Tuning an antibody against UPF0122 protein PSTEL_16630

The target is UPF0122 protein PSTEL_16630 from Paenibacillus: MSQGNRLEKTNRINLLFAFYEPLLTDKQQTFLKYYFHDDFSLGEIAAEFEISRQAVYEHIKRAEQVLENYETKLGLLSKHETRTMYFGELRRIRNEAALPESYGQRLNEIVDSLENLE

The starting antibody Fv, numbered sequentially along each chain (H: for heavy, L: for light, no prefix for the target), is: VH: QVQLQESGPGLVKPSQTLSLTCSFSGFSLTRKLRGAGWIRQPSGKGLEWLAHIYWDDDKHYNPSLKSRLTISKDTSKNQVSLKITSVTAADTAVYFCARLNEKLEIFASWGQGTLVTVSS VL: DIQMTQSTSSLSASVGDRVTITCRASQSVGIYLNWYQQKPGKAVKLLIYWTFIKQSGVPSRFSGSGSGTDYTLTISSLQQEDFATYFCQQYYSLPWTFGQGTKLEIK

The two are predicted to dock like this:
Amino acid sequence: MSQGNRLEKTNRINLLFAFYEPLLTDKQQTFLKYYFHDDFSLGEIAAEFEISRQAVYEHIKRAEQVLENYETKLGLLSKHETRTMYFGELRRIRNEAALPESYGQRLNEIVDSLENLE
Amino acid sequence: QVQLQESGPGLVKPSQTLSLTCSFSGFSLTRKLRGAGWIRQPSGKGLEWLAHIYWDDDKHYNPSLKSRLTISKDTSKNQVSLKITSVTAADTAVYFCARLNEKLEIFASWGQGTLVTVSS
Amino acid sequence: DIQMTQSTSSLSASVGDRVTITCRASQSVGIYLNWYQQKPGKAVKLLIYWTFIKQSGVPSRFSGSGSGTDYTLTISSLQQEDFATYFCQQYYSLPWTFGQGTKLEIK
């Protein structure tokens, strides 16, 4: 195992970016994509955009705050996690209930369809 | 755009050491490799993670092969290497290198693979 | 070690079909689940990471879902270029492990 949670703090920001990316400005999207998706360091981004490393850091932190603000208002990540938990429970109940196979198949189709609405 | 090229011996005799090198190119002058890994696939079979390394020299090995594996990097050449000692026919496979995104811990891009055959 | 099981080794489908490929983990792997596409003679392509996030350049018809131990890759309208072998992979804990693969074939 690597250091395990070496990026644990950033996992939340990356998930929020996945939900809210269309609501960010082009600059915010660009800096977060370079940093997280393309795995650039702050210094590498600074060189690419000809600004200071501190300015890059501030752009990223501002974008992170914008993501948290959207989550406070909209809760898309929190709702996704809650729905995912309940879908897991439904599948567990289906497996344990020994339903007639046609009923079990139909239940799986419904749960799969609900999960894929996103 | 980043390109990956595996280089290996093609044919290795049993009990010898298999050495593989992965070269990463297409980086700008300011761009550095942040992580890389090796995955293999025996003919007609699934994928097996072997090892990966991060820029800070943090290294991880598949415990099923751990004493036989050595992963290393050469940052000045943008290269990552893998050695497997005491090879047998079971080590015959296509060997892939892949760029590891340090922040997401995913194999974001892969080489096309190089076949290594272990045969007398 | 966490074992990843793709119970279906081969699946036949027609262009335009909705296809679902499943993957089961021997214990919970949370969001740390990837899907890969492999075609003969080509580099493996990452499709989905973190269970449901599409990699850049992946068509919108691909989606991932699931949690805990049960995961799915869905292709909403199958295209000719989608006939390939698909692997799931967990990276919740070392050793990182792959499913055995599901080969998607023309019906």
């Amino acid at each position: 195992m690597s250091q395990g949670n070496r990026l644990e703090k950033t996992n939340r920001i990356n998930l929020l970016f996945a939900f809210y990316e269309p609501l960010l400005t082009d600059k915010q999207q660009t800096f977060l994509k370079y940093y997280f998706h393309d795995d650039f360091s702050l210094g590498e981004i600074a060189a690419e955009f000809e600004i200071s490393r501190q300015a890059v850091y501030e752009h990223i932190k501002r974008a992170e705050q914008v993501l948290e603000n959207y989550e406070t208002k909209l809760g898309l990540l929190s709702k996704h996690e809650t729905r995912t938990m309940y879908f897991g429970e439904l599948r567990r109940i289906r497996n344990e209930a020994a339903l007639p196979e046609s009923y079990g198949q139909r239940l799986n189709e419904i749960v799969d369809s609900l999960e894929n609405l996103e | 755009q980043v390109q990956l090229q595996e280089s290996g011996p093609g044919l290795v005799k049993p009990s010898q050491t298999l050495s593989l090198t992965c070269s990463f190119s297409g980086f700008s002058l300011t761009r550095k490799l942040r992580g890389a890994g090796w995955i293999r696939q025996p003919s007609g079979k699934g994928l097996e993670w072997l090892a990966h390394i991060y820029w800070d020299d943090d290294k991880h090995y598949n415990p099923s092969l751990k004493s036989r594996l050595t992963i290393s990097k050469d940052t000045s050449k943008n290269q990552v290497s893998l050695k497997i000692t005491s090879v047998t026919a079971a080590d015959t496979a296509v060997y892939f290198c892949a760029r590891l995104n340090e922040k997401l811990e995913i194999f974001a891009s892969w080489g096309q693979g190089t076949l290594v055959t272990v045969s007398s | 070690d966490i074992q990843m099981t793709q119970s279906t080794s081969s699946l036949s489908a027609s262009v335009g079909d909705r296809v679902t490929i499943t993957c089961r983990a021997s214990q919970s792997v949370g969001i740390y689940l990837n899907w890969y596409q492999q075609k003969p003679g080509k580099a493996v392509k990452l499709l989905i990471y973190w269970t449901f996030i599409k990699q850049s350049g992946v068509p919108s018809r691909f989606s991932g879902s699931g949690s805990g131990t049960d995961y799915t890759l869905t292709i909403s309208s199958l295209q000719q270029e989608d006939f390939a072998t698909y692997f799931c992979q967990q990276y919740y804990s070392l050793p990182w492990t792959f499913g055995q693969g599901t080969k998607l074939e023309i019906k």

Nothing here is measured in a laboratory, and all structures and effects on binding are a model's predictions.

What happens with H:Lys103→Trp + L:Trp50→Ile? The predicted effect is strongly negative. In the parent sequence, the best design so far, H:Lys103 forms a salt bridge with target Asp39, hydrogen-bonds to the Phe40 backbone and lies against Tyr35 and Phe36. L:Trp50 covers Asn11, Asn14 and Leu15. The variant cannot be placed reliably on the target, and either the lost charge or the lost light-chain ring could be responsible.

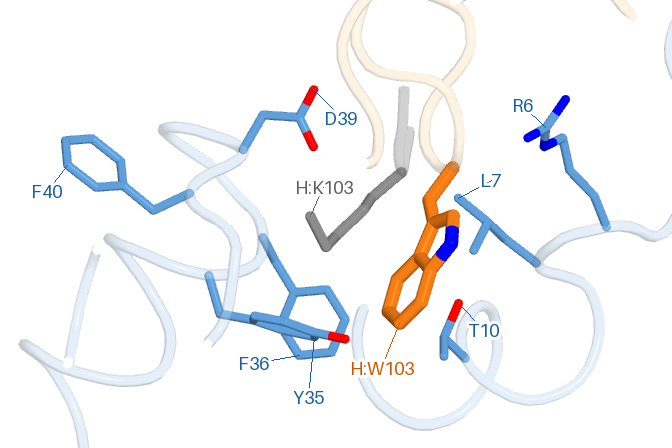
H:Lys103→Trp is laid onto the parent's pose near target Tyr35, Phe36 and Asp39, with the old side chain gray, the new one orange and target residues blue. Each close-up shows one of several predicted models, with close polar atoms joined by dashes; the text counts only contacts that most of the models share.

How does H:Asn101→Asp + H:Lys103→Tyr fare? It has a strongly negative predicted effect, and its position on the target is uncertain. H:Asn101 normally hydrogen-bonds to the backbone of Phe36 and His37 and touches Asp39. Adding an acid while removing a positive charge plausibly makes this CDR-H3 loop a poor neighbor for Asp39.

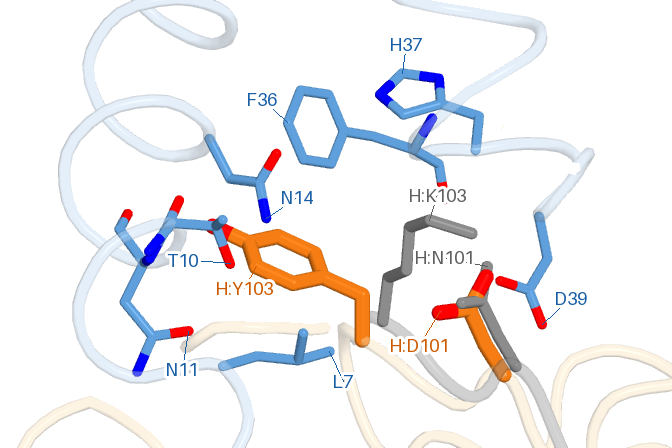
H:Asn101→Asp + H:Lys103→Tyr is overlaid on the parent's pose beside target Phe36, His37 and Asp39.

What about H:Tyr54→Glu + L:Phe52→Ser? The predicted effect is large and negative, with no dependable binding geometry. The parent's H:Tyr54 rests against Arg6, and L:Phe52 against Phe19 and His80. A small, polar serine probably cannot replace that aromatic surface, though either mutation may be at fault.

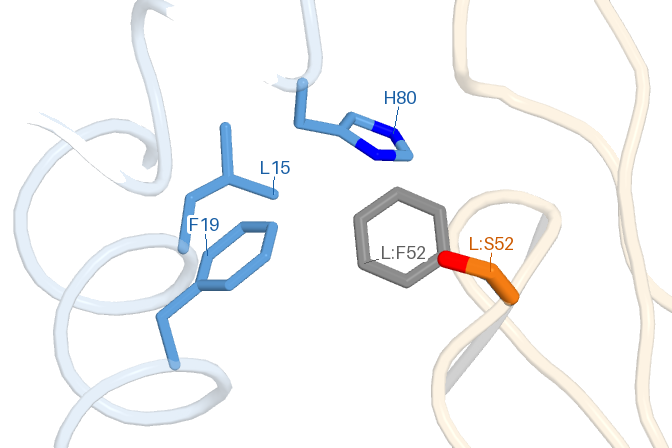
L:Phe52→Ser is superimposed on the parent's pose near target Leu15, Phe19 and His80.

Does H:Thr30→Gly + L:Leu94→Asn help or hurt? The prediction is strongly negative, and the complex is poorly defined. H:Thr30 touches Ala47 in the parent, whereas L:Leu94 has no consistent partner on the target. Glycine removes a side chain and may also loosen CDR-H1.

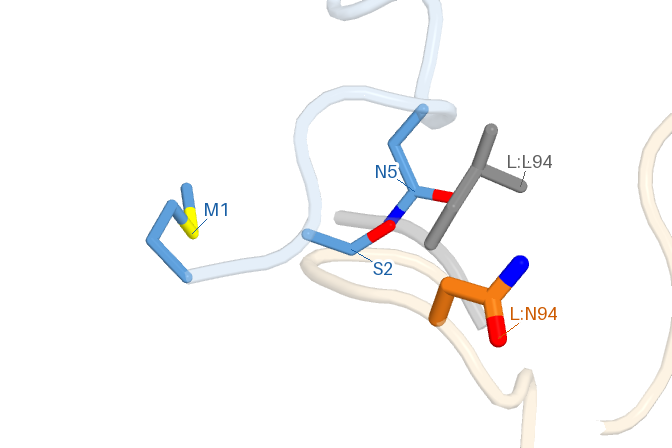
L:Leu94→Asn is shown with target Met1, Ser2 and Asn5.

What follows from H:Tyr54→Arg + L:Tyr32→Phe? A strongly negative effect is predicted, without a trustworthy placement. Arginine puts a positive charge where tyrosine meets target Arg6, and phenylalanine lacks the hydroxyl that lets L:Tyr32 hydrogen-bond to Asn11. Both are plausible costs.

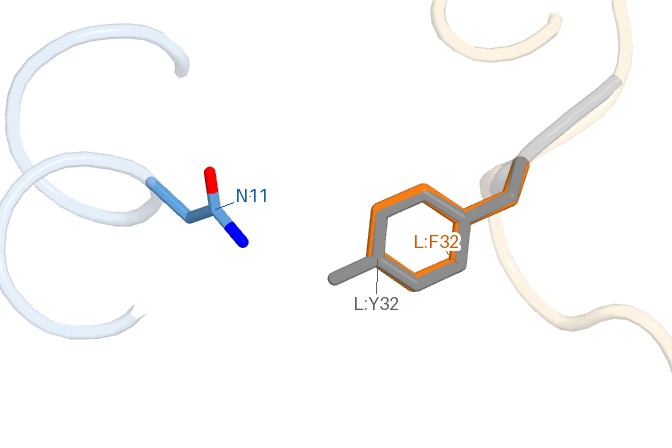
L:Tyr32→Phe is laid onto the parent's pose next to target Asn11.

Where does H:Arg99→Lys + H:Glu102→Tyr lead? Its predicted effect is negative. Lysine, like the arginine before it, only grazes Asp38 and Asp39. H:Tyr102 keeps the backbone hydrogen bond to Asp39 and removes a like-charge pairing there, but gives up the salt bridge to Arg6. The bridge from H:Asp56 to Arg6 also goes, as does the packing of L:Ser65 against Glu115. These losses, with no new bond in return, may explain the result.

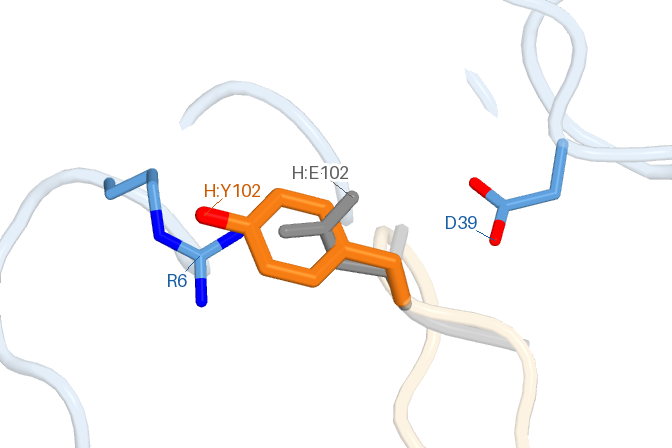
H:Glu102→Tyr appears with target Arg6 and Asp39.

How does H:Arg31→His + H:Asp56→Gln compare with the parent? The predicted effect is positive, and this variant becomes the parent sequence. In CDR-H1, histidine keeps arginine's hydrogen bond to the Asp38 backbone and its contact with Phe40, while adding packing and a hydrogen bond with Glu44. H:Thr30 gains a bond to Glu48, and H:Arg99 one to the Asp38 backbone. H:Gln56 makes no lasting contact, and Arg6 loses its salt bridges to both that position and H:Glu102. The gains on the acidic patch appear to outweigh those losses.

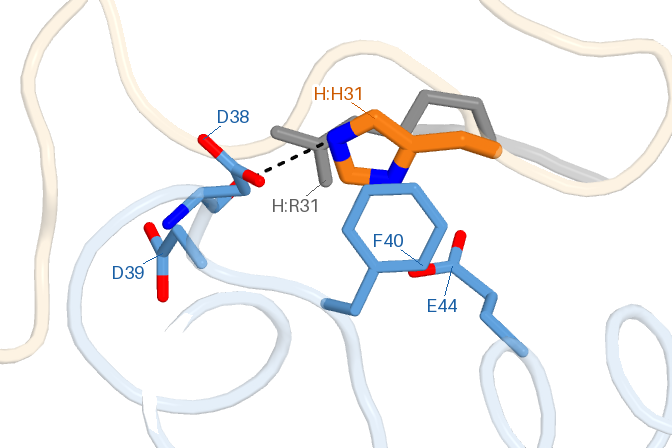
H:Arg31→His is shown among target Asp38, Asp39, Phe40 and Glu44.

What does H:Tyr54→Asp + L:Phe52→Leu do? The effect is predicted to be strongly negative, leaving no clear binding arrangement. In this parent H:Tyr54 has no regular target contact, while L:Phe52 sits against Leu15, Phe19 and His80. That patch may need a flat ring more than hydrophobicity alone, but the new aspartate could also do harm.

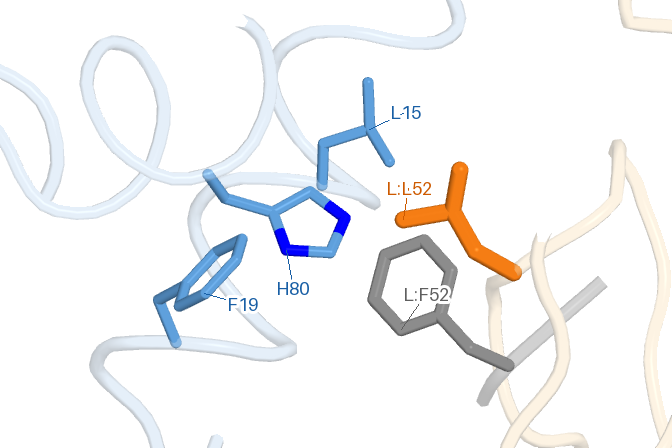
L:Phe52→Leu is drawn with target Leu15, Phe19 and His80.

And H:Asn101→Leu + L:Ser93→Arg? Here the predicted effect is sharply negative, and the docking is unresolved. Leucine has no amide to reproduce the bonds from H:Asn101 to the Phe36 and His37 backbone. This seems the likelier cause, since L:Ser93 does not steadily engage the target, although a bulky arginine there may matter too.

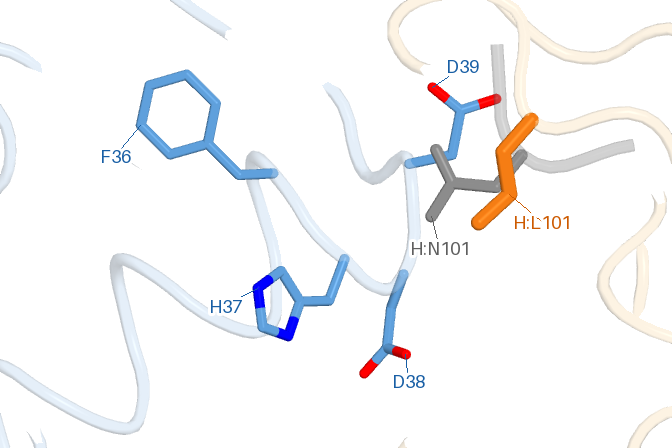
H:Asn101→Leu appears beside target Phe36, His37, Asp38 and Asp39.

What comes of H:Leu104→Phe + L:Leu94→His? The pair has a large negative predicted effect and yields no reliable complex. H:Leu104 leans on Asn14 in the parent, while L:Leu94 has no stable contact. A phenyl ring may be too large beside Asn14, but the contacts do not settle this.

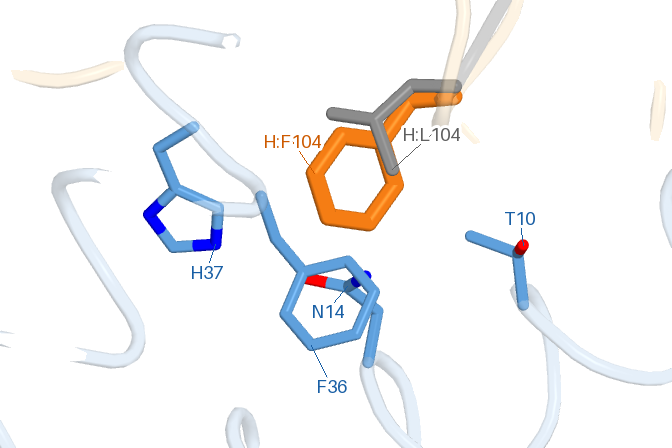
H:Leu104→Phe is overlaid on the parent's pose near target Thr10, Asn14, Phe36 and His37.

Which way does H:Glu102→Thr + L:Tyr91→Ile go? Its predicted effect is positive, so both mutations join the parent sequence. The glutamate, no longer bridged to Arg6, holds a negative charge close to Asp39. Neutral threonine keeps the backbone hydrogen bond to Asp39 and adds another, probably turning repulsion into attraction. L:Ile91 may contribute as well, as its backbone now bonds to Gln3. H:Arg99 loses its bond to Asp38.

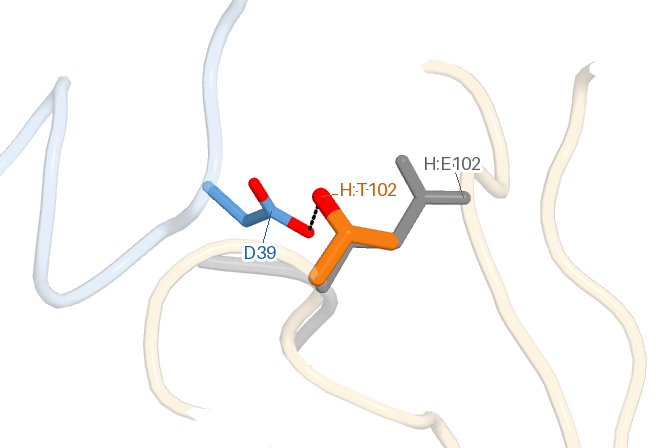
H:Glu102→Thr is shown next to target Asp39.

How does the design respond to H:Phe27→Trp + L:Tyr32→Phe? The predicted effect is strongly negative, with the binding mode left in doubt. H:Phe27 has no persistent target contact, whereas L:Tyr32 both touches and hydrogen-bonds to Asn11. This second setback with L:Phe32 suggests that the hydroxyl matters, though neither variant tests it alone.

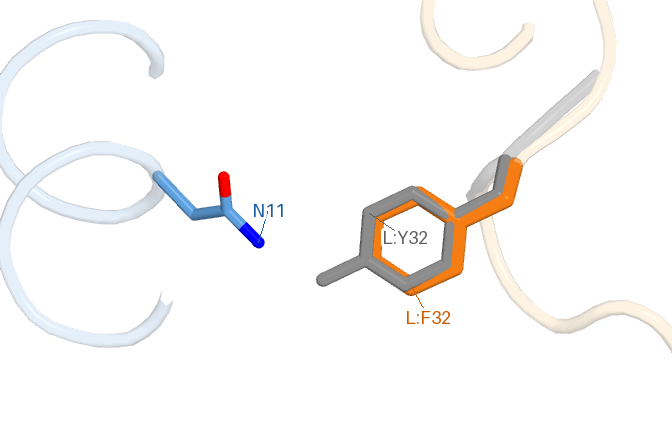
L:Tyr32→Phe is superimposed on the parent's pose beside target Asn11.

What is the result of H:Arg34→Leu + L:Trp50→Asn? It is strongly negative in the prediction. Leucine still touches Asp39, but L:Asn50 trades tryptophan's broad contact with Asn11, Asn14 and Leu15 for a hydrogen bond to Asn11. L:Ile31 also leaves Leu15, L:Ile53 leaves Ala18, and L:Ser65 loses its bond to Glu115. The large ring may help seat the light chain against this helical surface.

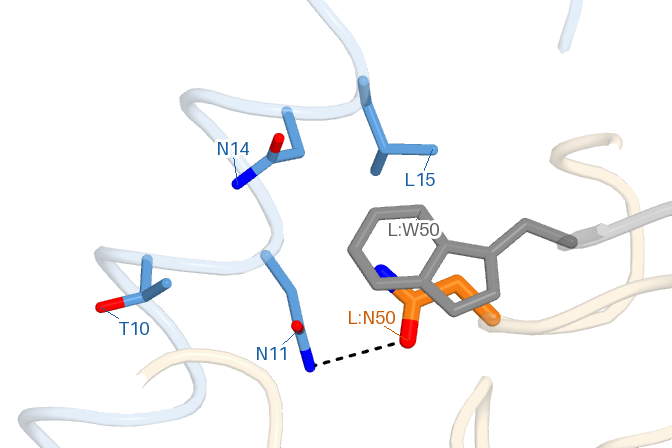
L:Trp50→Asn is drawn with target Thr10, Asn11, Asn14 and Leu15.

What changes with H:Glu105→Asn + L:Tyr92→Asn? A positive effect is predicted, and the variant takes over as the parent sequence. H:Glu105 gives up a salt bridge to Arg6 and contact with Leu7, L:Tyr92 gives up a faint touch on Gln3, and neither asparagine holds on to the target. These local changes do not explain the gain. It may be indirect, since the framework residue L:Tyr49 now hydrogen-bonds to Asn14.

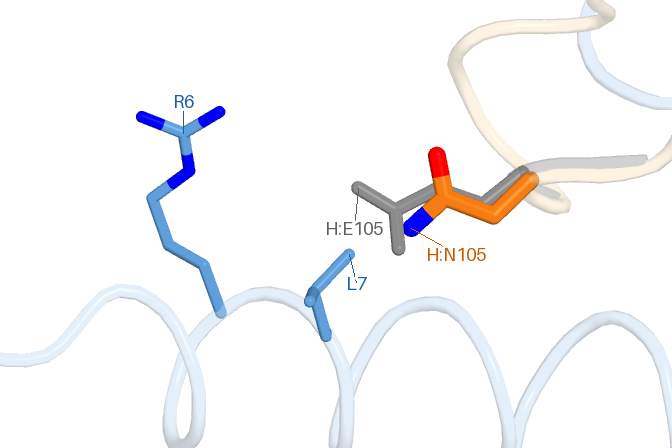
H:Glu105→Asn appears with target Arg6 and Leu7.

What if H:His31→Arg + H:Thr102→Glu restores two starting residues? The predicted effect is negative. Arginine forms a salt bridge with Glu44, but H:Arg34 loses its own bridge to that residue and its bond to Ser41, and H:Thr30 lets go of Glu48. Glutamate again sits near the like charge of Asp39, which probably adds a penalty.

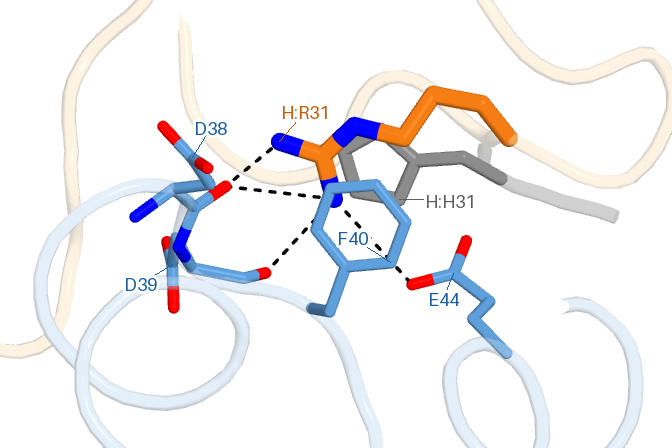
H:His31→Arg is shown with target Asp38, Asp39, Phe40 and Glu44.

How does H:His31→Arg + H:Trp55→His turn out? The predicted effect is roughly neutral, and the parent sequence is kept. Neither residue at H:55 makes a regular target contact. Arginine retains the contacts with Asp38 and Phe40 but not Glu44, and the same H:Thr30 and H:Arg34 bonds disappear. Since those losses cost little here, H:Glu102 is the likelier burden in the previous variant.

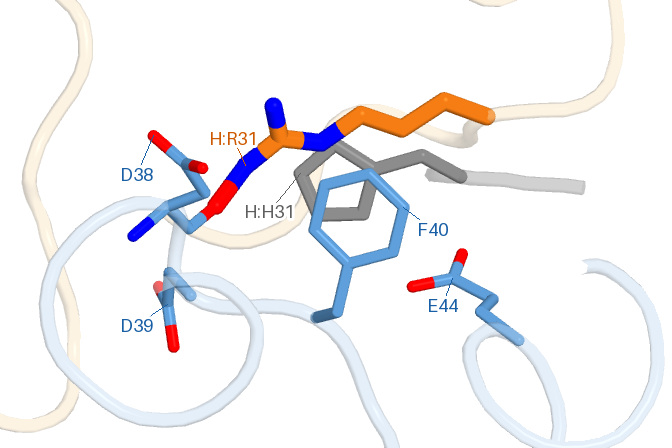
H:His31→Arg is drawn beside target Asp38, Asp39, Phe40 and Glu44.

The best design overall carries H:Arg31→His + H:Asp56→Gln + H:Glu102→Thr + H:Glu105→Asn + L:Tyr91→Ile + L:Tyr92→Asn. Relative to the start, the predicted effect is strongly positive, and the interface is modelled with confidence.

Its sequence is: VH: QVQLQESGPGLVKPSQTLSLTCSFSGFSLTHKLRGAGWIRQPSGKGLEWLAHIYWQDDKHYNPSLKSRLTISKDTSKNQVSLKITSVTAADTAVYFCARLNTKLNIFASWGQGTLVTVSS VL: DIQMTQSTSSLSASVGDRVTITCRASQSVGIYLNWYQQKPGKAVKLLIYWTFIKQSGVPSRFSGSGSGTDYTLTISSLQQEDFATYFCQQINSLPWTFGQGTKLEIK

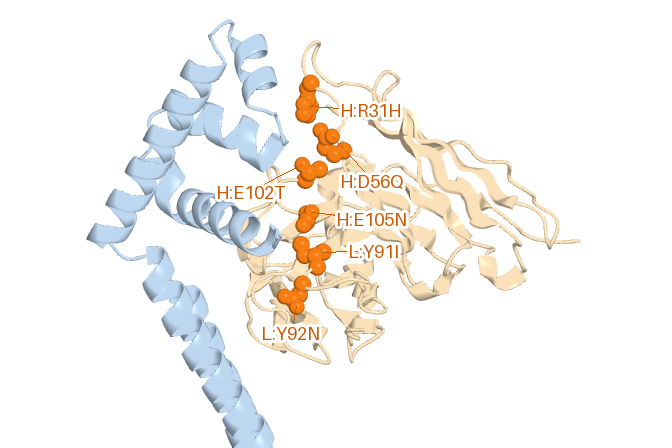
The whole final complex shows the target in pale blue, the binder in pale orange and the side chains that differ from the start as orange spheres.

The predictions favor a heavy chain that meets the target's acidic stretch, from Asp38 to Glu48, with hydrogen-bonding and positive side chains. Around Asp39, this means a positive charge at H:Lys103, a neutral amide at H:Asn101 and a small hydroxyl side chain at H:Thr102. H:Thr30, H:His31 and H:Arg34 extend the interface to Glu44 and Glu48, and arginine appears tolerable at H:31. Salt bridges to Arg6 seem dispensable when other contacts are gained.

On the helical surface from Asn11 to Phe19, the predictions favor aromatic rings at L:Trp50 and L:Phe52, hydroxyls at L:Tyr32 and L:Tyr49, and aliphatic side chains at L:Ile31, L:Ile53 and H:Leu104. They argue against acids next to Asp39, aromatic replacements from H:102 to H:104, and smaller residues in place of the CDR-L2 rings. Because every variant carries a pair of mutations, each single-position preference remains an inference.